User: The target is a cytosolic protein, or possibly one domain of it: MAKRINNQSIVGDILNQIIKTNKLESGLNQVSVIDAWKNLMGNGVNNYTRSVSLRNNILYVELTSSVLREELSYGKDKIIKMINEELGKEVVKDVVLR

The starting binder is an antibody Fv: VH: EVQLVQSGAEVKKPGASVKVSCKASGYTFTLYTYHWVRQAPGQGLEWIGGINPLFDRTFYRRKFQGRVTMTADTSTSTVYMELSSLRSEDTAVYYCARAPIFPATLDYWGQGTLVTVSS VL: DVQVTQSPSSLSASVGDRVTITCRSSESLLFENGNNFLSWYLHKPGKAPQLLIYEASNRASGVPDRFSGSGSGTDFTLTISSLQPEDFATYYCQQGLKLPLTFGQGTKVEIK

A model of the two together, with the target as the first chain:
């Protein structure tokens, strides 16, 4: 039989572990998404990408070309699919083009 | 090496259609847009339209709208242009060329396909 | 539609000559990020067009140093500093900013 551990201590440790895991996973997802964008989009897009960030499962992409922004807007679902496939998990749920 | 290889010359009668192919190799096919440009005898270069295979978007010059269809097959890295209701003035060399998604700089071109329309 | 017009339509030159071709656009080709989307091509009969200059002033890979491009906004120039035998061809400018893509009418450079 496994020994019982103090319930207050277990809850406190579990909560702290959940917070730490979520912060680490969020940070790793941010780095992985940035790398996925670079690898998948090629020079024609990357030359006009000022920044890429992930917040609350939303990919934010700042572009320096209004023409490119419009073209990519037609392919948001494809972009989401490509990035999530590259990452091997569903990290991105939506894309915002700025 | 980047290559765009087009299908061979075609002789057609007025009212027929022609479908020209352009096979890409040596790079990632879906990172580029593909454009069709023609040159009629004694004339300059005329843009017909283009396709973005990644997003399956086509762009046609207005004068060809309704007569031209551009398609892509990502599994074979091939783009196609079909021009219907051919007229004698459609006699030209037809080129495919690639460009980045933006800007539209045509950095590599196919060898050209002569299409002759005569009765 | 953005129209681009070349001058001259043709010229005769000797090997070693400096050749200048101009291209004028009906609208500014200066994009919001500071780049000018004007390209230059070389075209010989029976061959595919060849990119020489992109974004007004950048030489494409493998293009000799004697080719240079300049200009901004609506006025652009292709210069061949010392014409070589292989340079006798038709030259086209092309705007890549807006659809439809449009080419100049061409400049035929002929041997004198």

Where do they meet?

Advisor: On a mostly helical surface. VH Leu54 and Phe55 cover a target patch that includes Leu72, Lys78, Ile79 and Met82, while VH Asn52 and Arg57 make polar contacts with target Glu71. VH Ile101, Phe102 and Pro103 gather around target Tyr48, Val67 and Leu68, and VH Leu31 rests on target Met41 and Gly42. VL Phe31 and Glu32 meet target Ser65 to Val67.

Numbering is sequential along each chain. The structures and binding effects all come from computer modelling, not measurement.

User: How would VH L54Y with VH I101G change engagement with the target?

Advisor: It is predicted to weaken greatly. In the starting design, VH Leu54 lies against target Lys78 and Met82, and VH Ile101 against target Leu68. Tyrosine adds bulk and glycine removes a hydrophobic side chain, but the mutant has no reliable pose to show which matters.

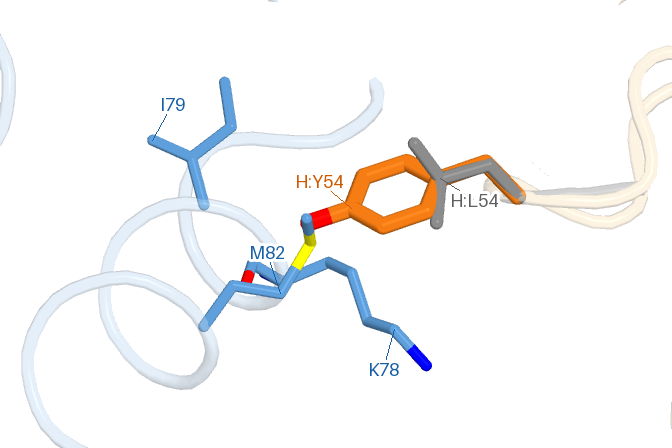
VH L54Y is overlaid on the earlier pose near target Lys78, Ile79 and Met82, with the old side chain gray, the new one orange and target residues blue. Dashes in these pictures mark polar contacts in a single prediction; the description keeps to bonds found in a majority of the models.

User: If a mutant with VH L54D and VL E32I were built, would it beat the current lead?

Advisor: Probably not; it is expected to fall far short. Aspartate brings a charge beside target Met82, and isoleucine cannot replace the side-chain hydrogen bonding of VL Glu32, which pairs with target Ser66. Either could hurt, though the mutant's placement is uncertain.

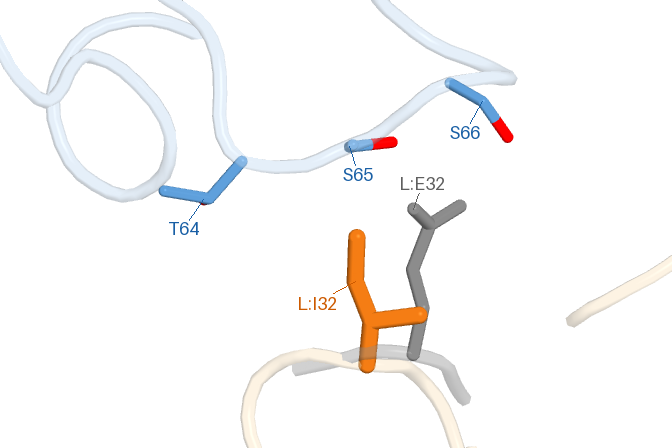
VL E32I is overlaid on the earlier pose beside target Thr64, Ser65 and Ser66.

User: Is VH I101D with VL F31R deleterious to binding?

Advisor: Yes, severely so in the prediction. Both mutations put charges where hydrophobic residues meet the target, VH Ile101 at Leu68 and VL Phe31 at Ser65 and Val67. Burying charge may be costly, but no dependable structure confirms that here.

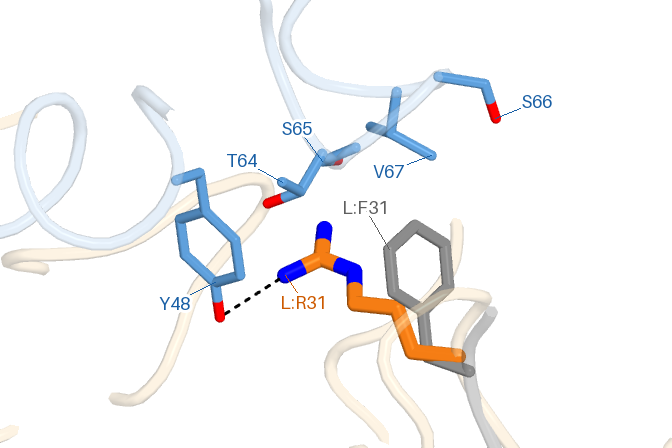
VL F31R is shown with target Tyr48 and Thr64 to Val67.

User: Does a mutant with VH L31D, VL E32L and VL N35I bind more tightly than the current lead?

Advisor: No, it is predicted to bind far less tightly. It replaces the leucine on target Met41 and Gly42, the glutamate bonded to target Ser66, and an asparagine that grazes target Tyr48. Its new contacts are unresolved, so the blame cannot be divided.

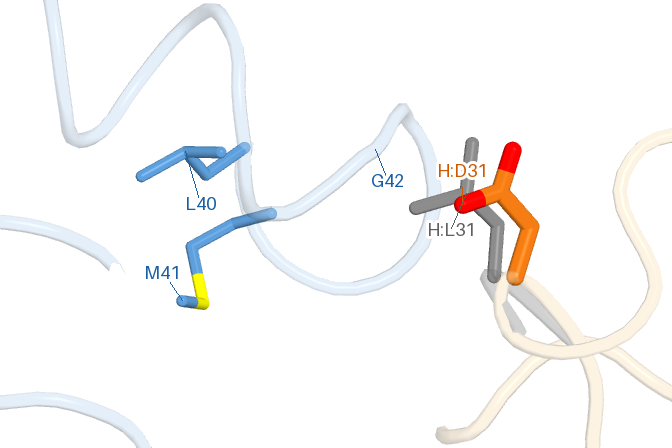
VH L31D is shown beside target Leu40, Met41 and Gly42.

User: What would VH L31S with VL N35M do to engagement?

Advisor: Modelled engagement weakens. Serine may be too small to cover target Met41 and Gly42 as leucine does, while methionine changes a marginal contact with target Tyr48. Without a trustworthy pose, that remains an inference.

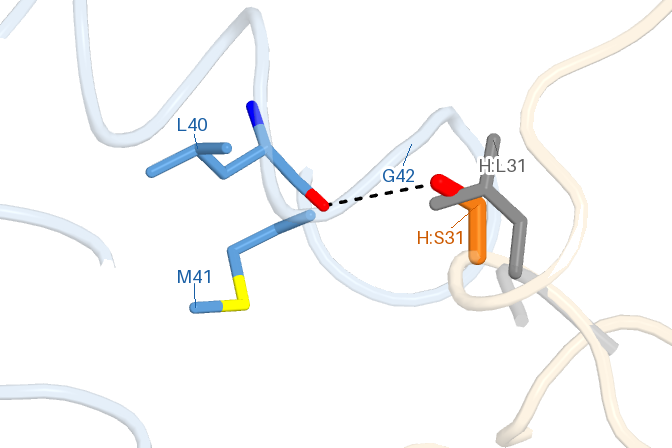
VH L31S is shown beside target Leu40, Met41 and Gly42.

User: Would VH L54F with VH P100Q, if built, outdo the current lead?

Advisor: Probably not; its computed binding is far poorer. Phenylalanine enlarges the residue on target Lys78 and Met82, and glutamine replaces a rigid proline that skims target Gly44. The mutant cannot be placed reliably, so contacts offer no explanation.

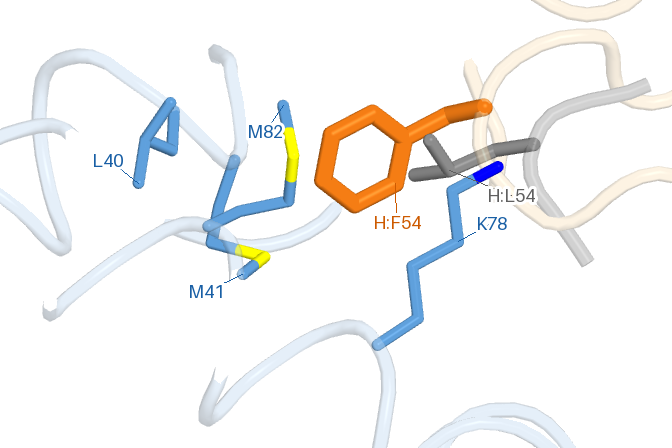
VH L54F is shown among target Leu40, Met41, Lys78 and Met82.

User: Are VH F59M, I101W and F102R together harmful to binding?

Advisor: Yes, they are predicted to be harmful. VH Phe59 only brushes target Glu71, but VH Ile101 touches target Leu68, and VH Phe102 nestles among target Tyr48, Ser65, Val67 and Leu68. A bulky tryptophan and a charged arginine may fit that patch poorly, though their positions are uncertain.

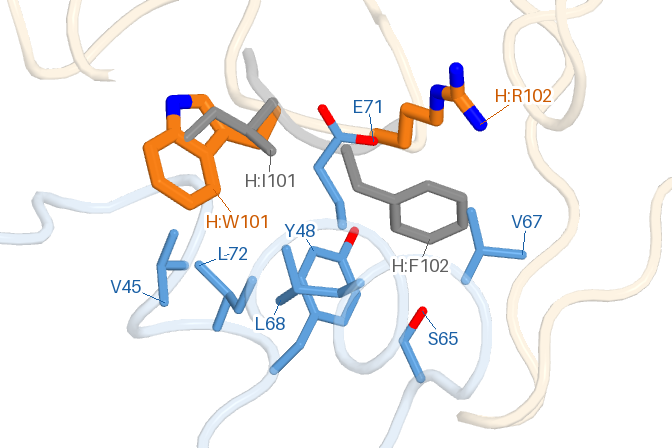
VH F102R and I101W are shown with target residues including Tyr48, Val67 and Leu68.

User: Does VH R57G with VL F31L give tighter binding than the current lead?

Advisor: No, much looser binding is expected. Glycine cannot keep the arginine's salt bridge to target Glu71 or its contact with target Tyr74, and leucine replaces the ring on target Ser65 and Val67. The missing bridge is a plausible cause, but no clear pose emerges.

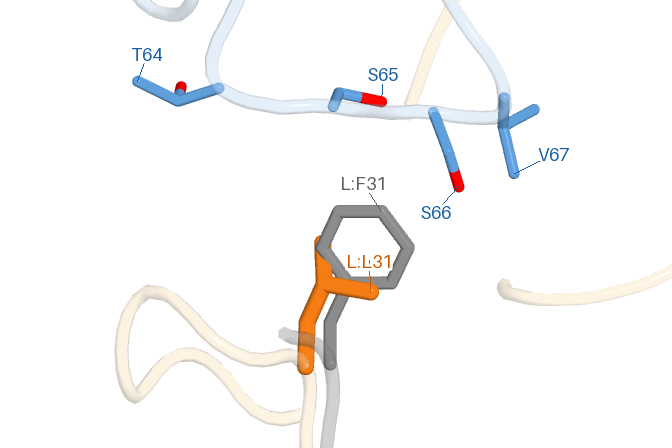
VL F31L is overlaid on the earlier pose beside target Thr64 to Val67.

User: How would VH L31H with VH P100E change engagement?

Advisor: It strengthens predicted engagement, and this mutant becomes the current lead. VH His31 keeps the contacts with target Met41 and Gly42 and adds a hydrogen bond to the backbone of target Asn39. VH Glu100 settles against target Gly44, which proline hardly reaches, and hydrogen-bonds to its backbone.

VH Leu54 loses contact with target Lys78, but the new bonds probably outweigh that. Neither mutation can be credited alone.

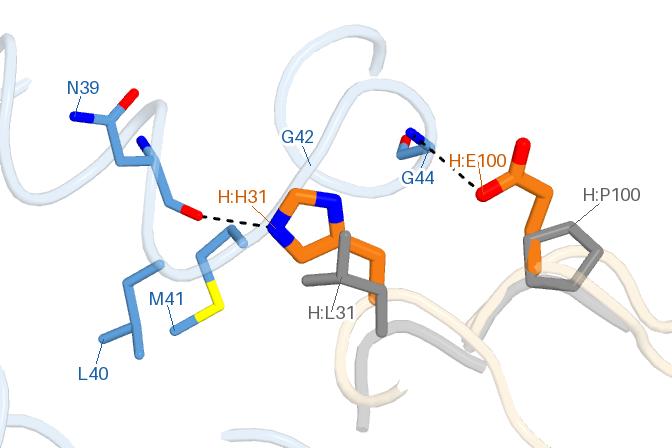
VH L31H and P100E are shown with target Asn39 to Gly42 and Gly44.

User: Assuming VL F31D and N35K were added, would that beat the current lead?

Advisor: Most likely, yes; predicted binding improves, and both carry forward. VL Asp31 gives up the ring's contacts with target Ser65 and Val67, and VL Lys35 still only grazes target Tyr48. The gain may come from their neighbours, since VL Glu32 and Asn33 now hydrogen-bond to the target backbone at Ser66 and Thr64, respectively.

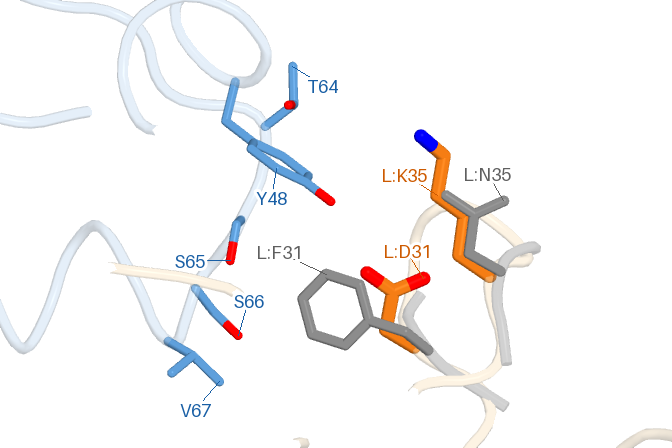
VL F31D and N35K are shown with target Tyr48 and Thr64 to Val67.

User: Is the combination of VH R57L, VH F102L and VL N33H deleterious?

Advisor: Yes, strongly, by the prediction. It removes the salt bridge to target Glu71, the aromatic ring between target Tyr48 and Leu68, and the asparagine bonded to target Thr64. Any of these could matter, and the mutant's own arrangement is unclear.

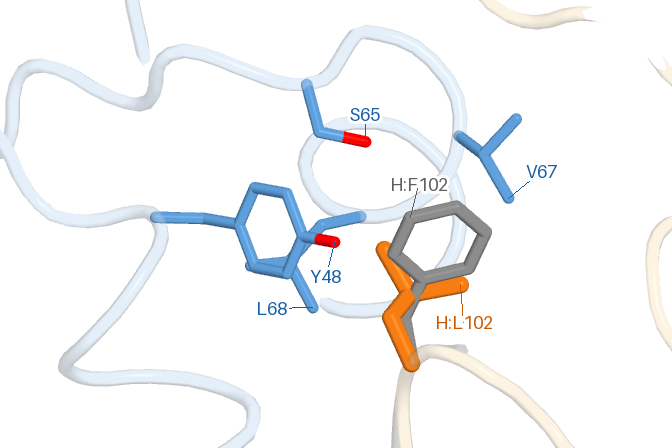
VH F102L is shown among target Tyr48, Ser65, Val67 and Leu68.

User: Does a mutant with VH H31D and VL N33G hold the target more tightly than the current lead?

Advisor: No, far less tightly, as modelled. VH Asp31 touches only target Gly42, losing histidine's contact with target Met41 and its bonds to the target backbone, at Asn39 and Gly42 in this lead. VL Gly33 still bonds to target Thr64, backbone to backbone.

Elsewhere, VH Glu100 loses its bond to target Gly44, and VH Phe102 trades target Tyr48 and Ser65 for Glu71. New contacts from VL Asp31 to target Ser65 and Ser66 apparently fail to compensate.

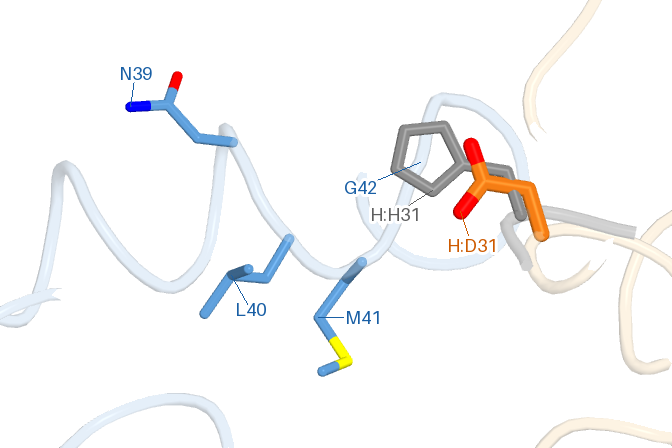
VH H31D is shown beside target Asn39 to Gly42.

User: How would VH N52Y, L54K and F102S affect engagement?

Advisor: Computed engagement drops sharply. Tyrosine replaces the asparagine bonded to target Glu71, lysine brings charge where leucine now meets target Leu40, Met41 and Met82, and serine removes the ring beside target Tyr48 and Leu68. Lost hydrophobic packing is a reasonable guess, with no firm pose to check.

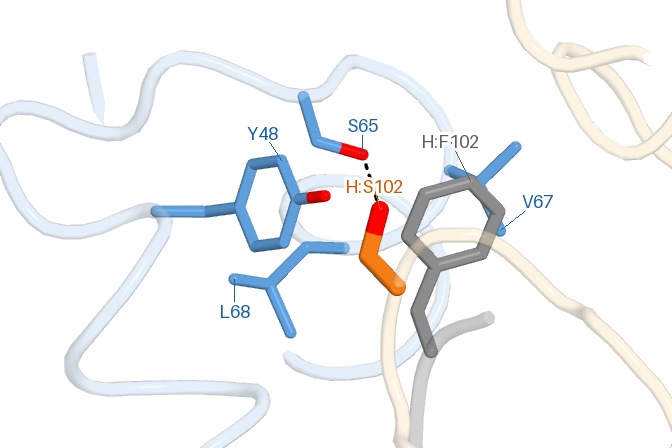
VH F102S is shown among target Tyr48, Ser65, Val67 and Leu68.

User: If built, would a mutant with VH F55L, R57H and A104F surpass the current lead?

Advisor: Most likely, yes; it is predicted to bind better and becomes the current lead. VH Leu55 keeps target Leu72, Gly75 and Ile79 while exchanging Lys78 for Glu71. VH His57 stays against target Glu71 and Tyr74, with a hydrogen bond replacing the salt bridge, so a full charge seems unnecessary there.

VH Phe104 reaches target Val67, whereas alanine has no lasting contact, although VH Ile101 leaves target Leu68. The added hydrophobic cover may help, but the three effects are not separated.

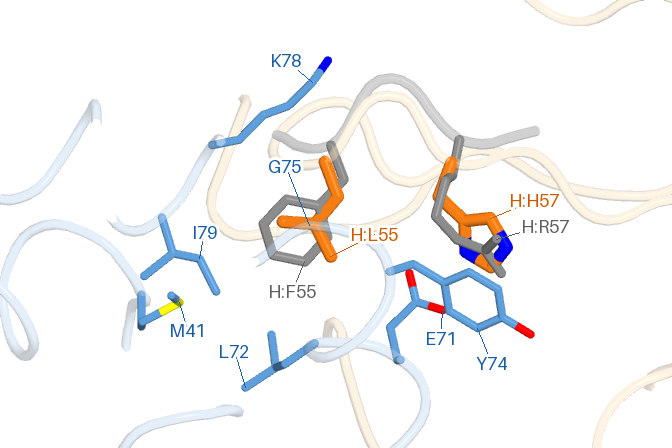
VH F55L and R57H are shown with target residues including Glu71, Leu72, Tyr74 and Ile79.

User: Is VH L54F with VH I101T detrimental to binding?

Advisor: No, it is predicted to be about neutral, so the current lead stays. VH Phe54 keeps target Met41 and Met82, loses Leu40, and bonds through its own backbone to target Lys78. VH Thr101 retains isoleucine's present contact with target Val45 and adds Leu68. The earlier loss with VH L54F may therefore reflect its partner mutation or the different surroundings.

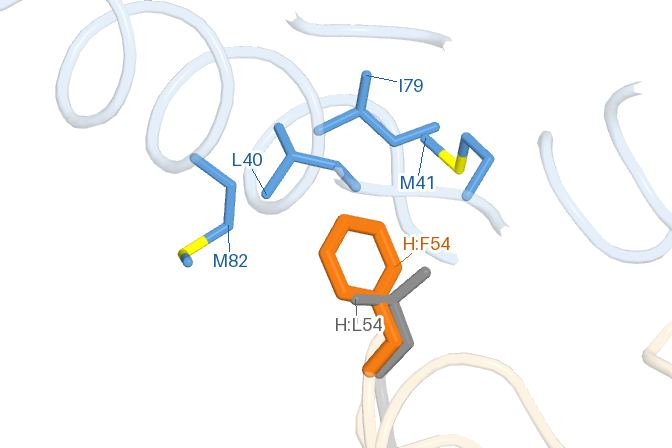
VH L54F is shown among target Leu40, Met41, Ile79 and Met82.

User: Do VH H31K, VH F102Y and VL F37L make binding tighter than the current lead's?

Advisor: No, modelled binding is about as tight, and they are not kept. VH Lys31 reproduces histidine's contacts, including the bond to target Asn39, and VH Tyr102 touches the same residues as phenylalanine. VL Leu37 drops a faint contact with target Tyr48, which VH Pro103 and VL Asn33 now reach. Preserving a hydrogen-bond donor and an aromatic ring may explain the tie.

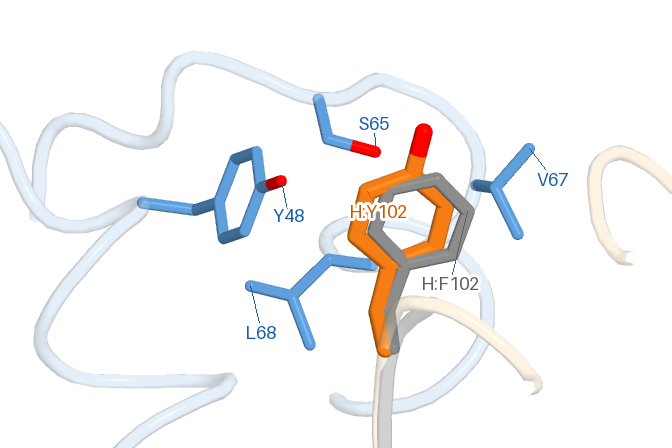
VH F102Y is shown among target Tyr48, Ser65, Val67 and Leu68.

User: How would VH N52S with VH L54N alter engagement?

Advisor: It is expected to weaken greatly. VH Ser52 loses the hydrogen bond to target Glu71, and VH Leu55 and His57 also let go of that residue, though VH Phe104 now touches it. VH Asn54 keeps target Met82 and bonds to the backbone of target Leu40, but lacks leucine's packing on Leu40 and Met41. Both sets of losses may contribute.

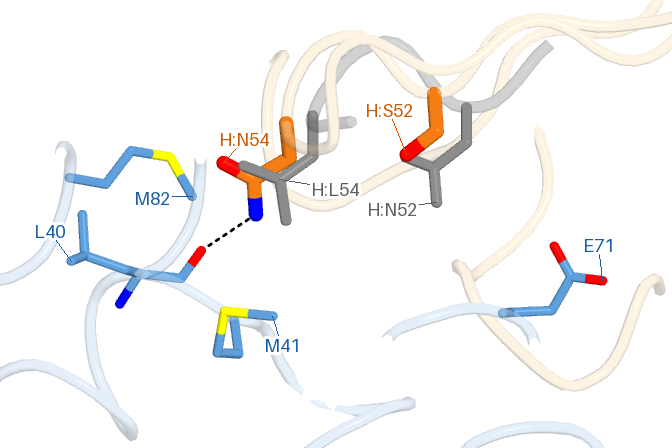
VH L54N and N52S are shown with target Leu40, Met41, Glu71 and Met82.

User: Which design comes out best overall?

Advisor: The one carrying VH L31H, F55L, R57H, P100E and A104F with VL F31D and N35K. Its predicted binding is far better than the starting design's, and its interface is modelled with confidence.

Its sequence is: VH: EVQLVQSGAEVKKPGASVKVSCKASGYTFTHYTYHWVRQAPGQGLEWIGGINPLLDHTFYRRKFQGRVTMTADTSTSTVYMELSSLRSEDTAVYYCARAEIFPFTLDYWGQGTLVTVSS VL: DVQVTQSPSSLSASVGDRVTITCRSSESLLDENGKNFLSWYLHKPGKAPQLLIYEASNRASGVPDRFSGSGSGTDFTLTISSLQPEDFATYYCQQGLKLPLTFGQGTKVEIK

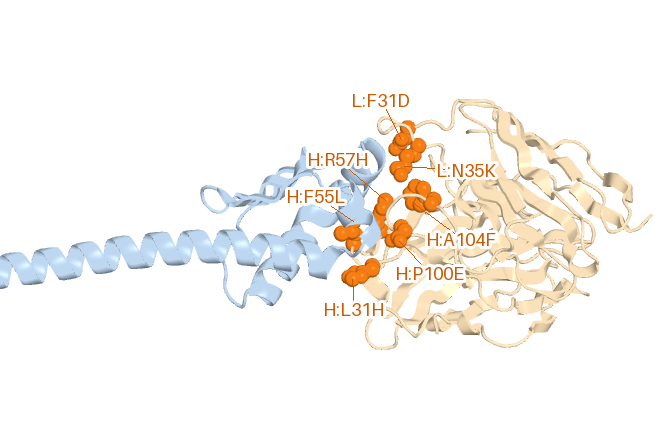
The whole final complex is shown with the target pale blue, the binder pale orange and side chains that differ from the start as orange spheres.

User: What does this target want from a binder?

Advisor: The predictions favor hydrophobic packing on its helices, bordered by hydrogen bonds, though each preference is inferred from combined mutations. The packing comes from an aromatic ring at VH 102 between target Tyr48 and Leu68, leucine or sometimes phenylalanine at VH 54 on target Met41 and Met82, VH Leu55 on target Leu72 and Ile79, and VH Phe104 on target Val67.

Around it, they favor a donor with some reach, histidine or lysine, at VH 31 for the backbone of target Asn39, and VH Glu100 for that of target Gly44. VL Glu32 and Asn33 bond to target Ser66 and Thr64, VH Asn52 and His57 share target Glu71, and the unmutated VH Asp56 forms a salt bridge with target Lys78.

The predictions argue against aspartate or serine at VH 31, polar or charged residues at VH 54, nonaromatic ones at VH 102, hydrophobic ones at VL 32, and changes that strip target Glu71 of its polar partners.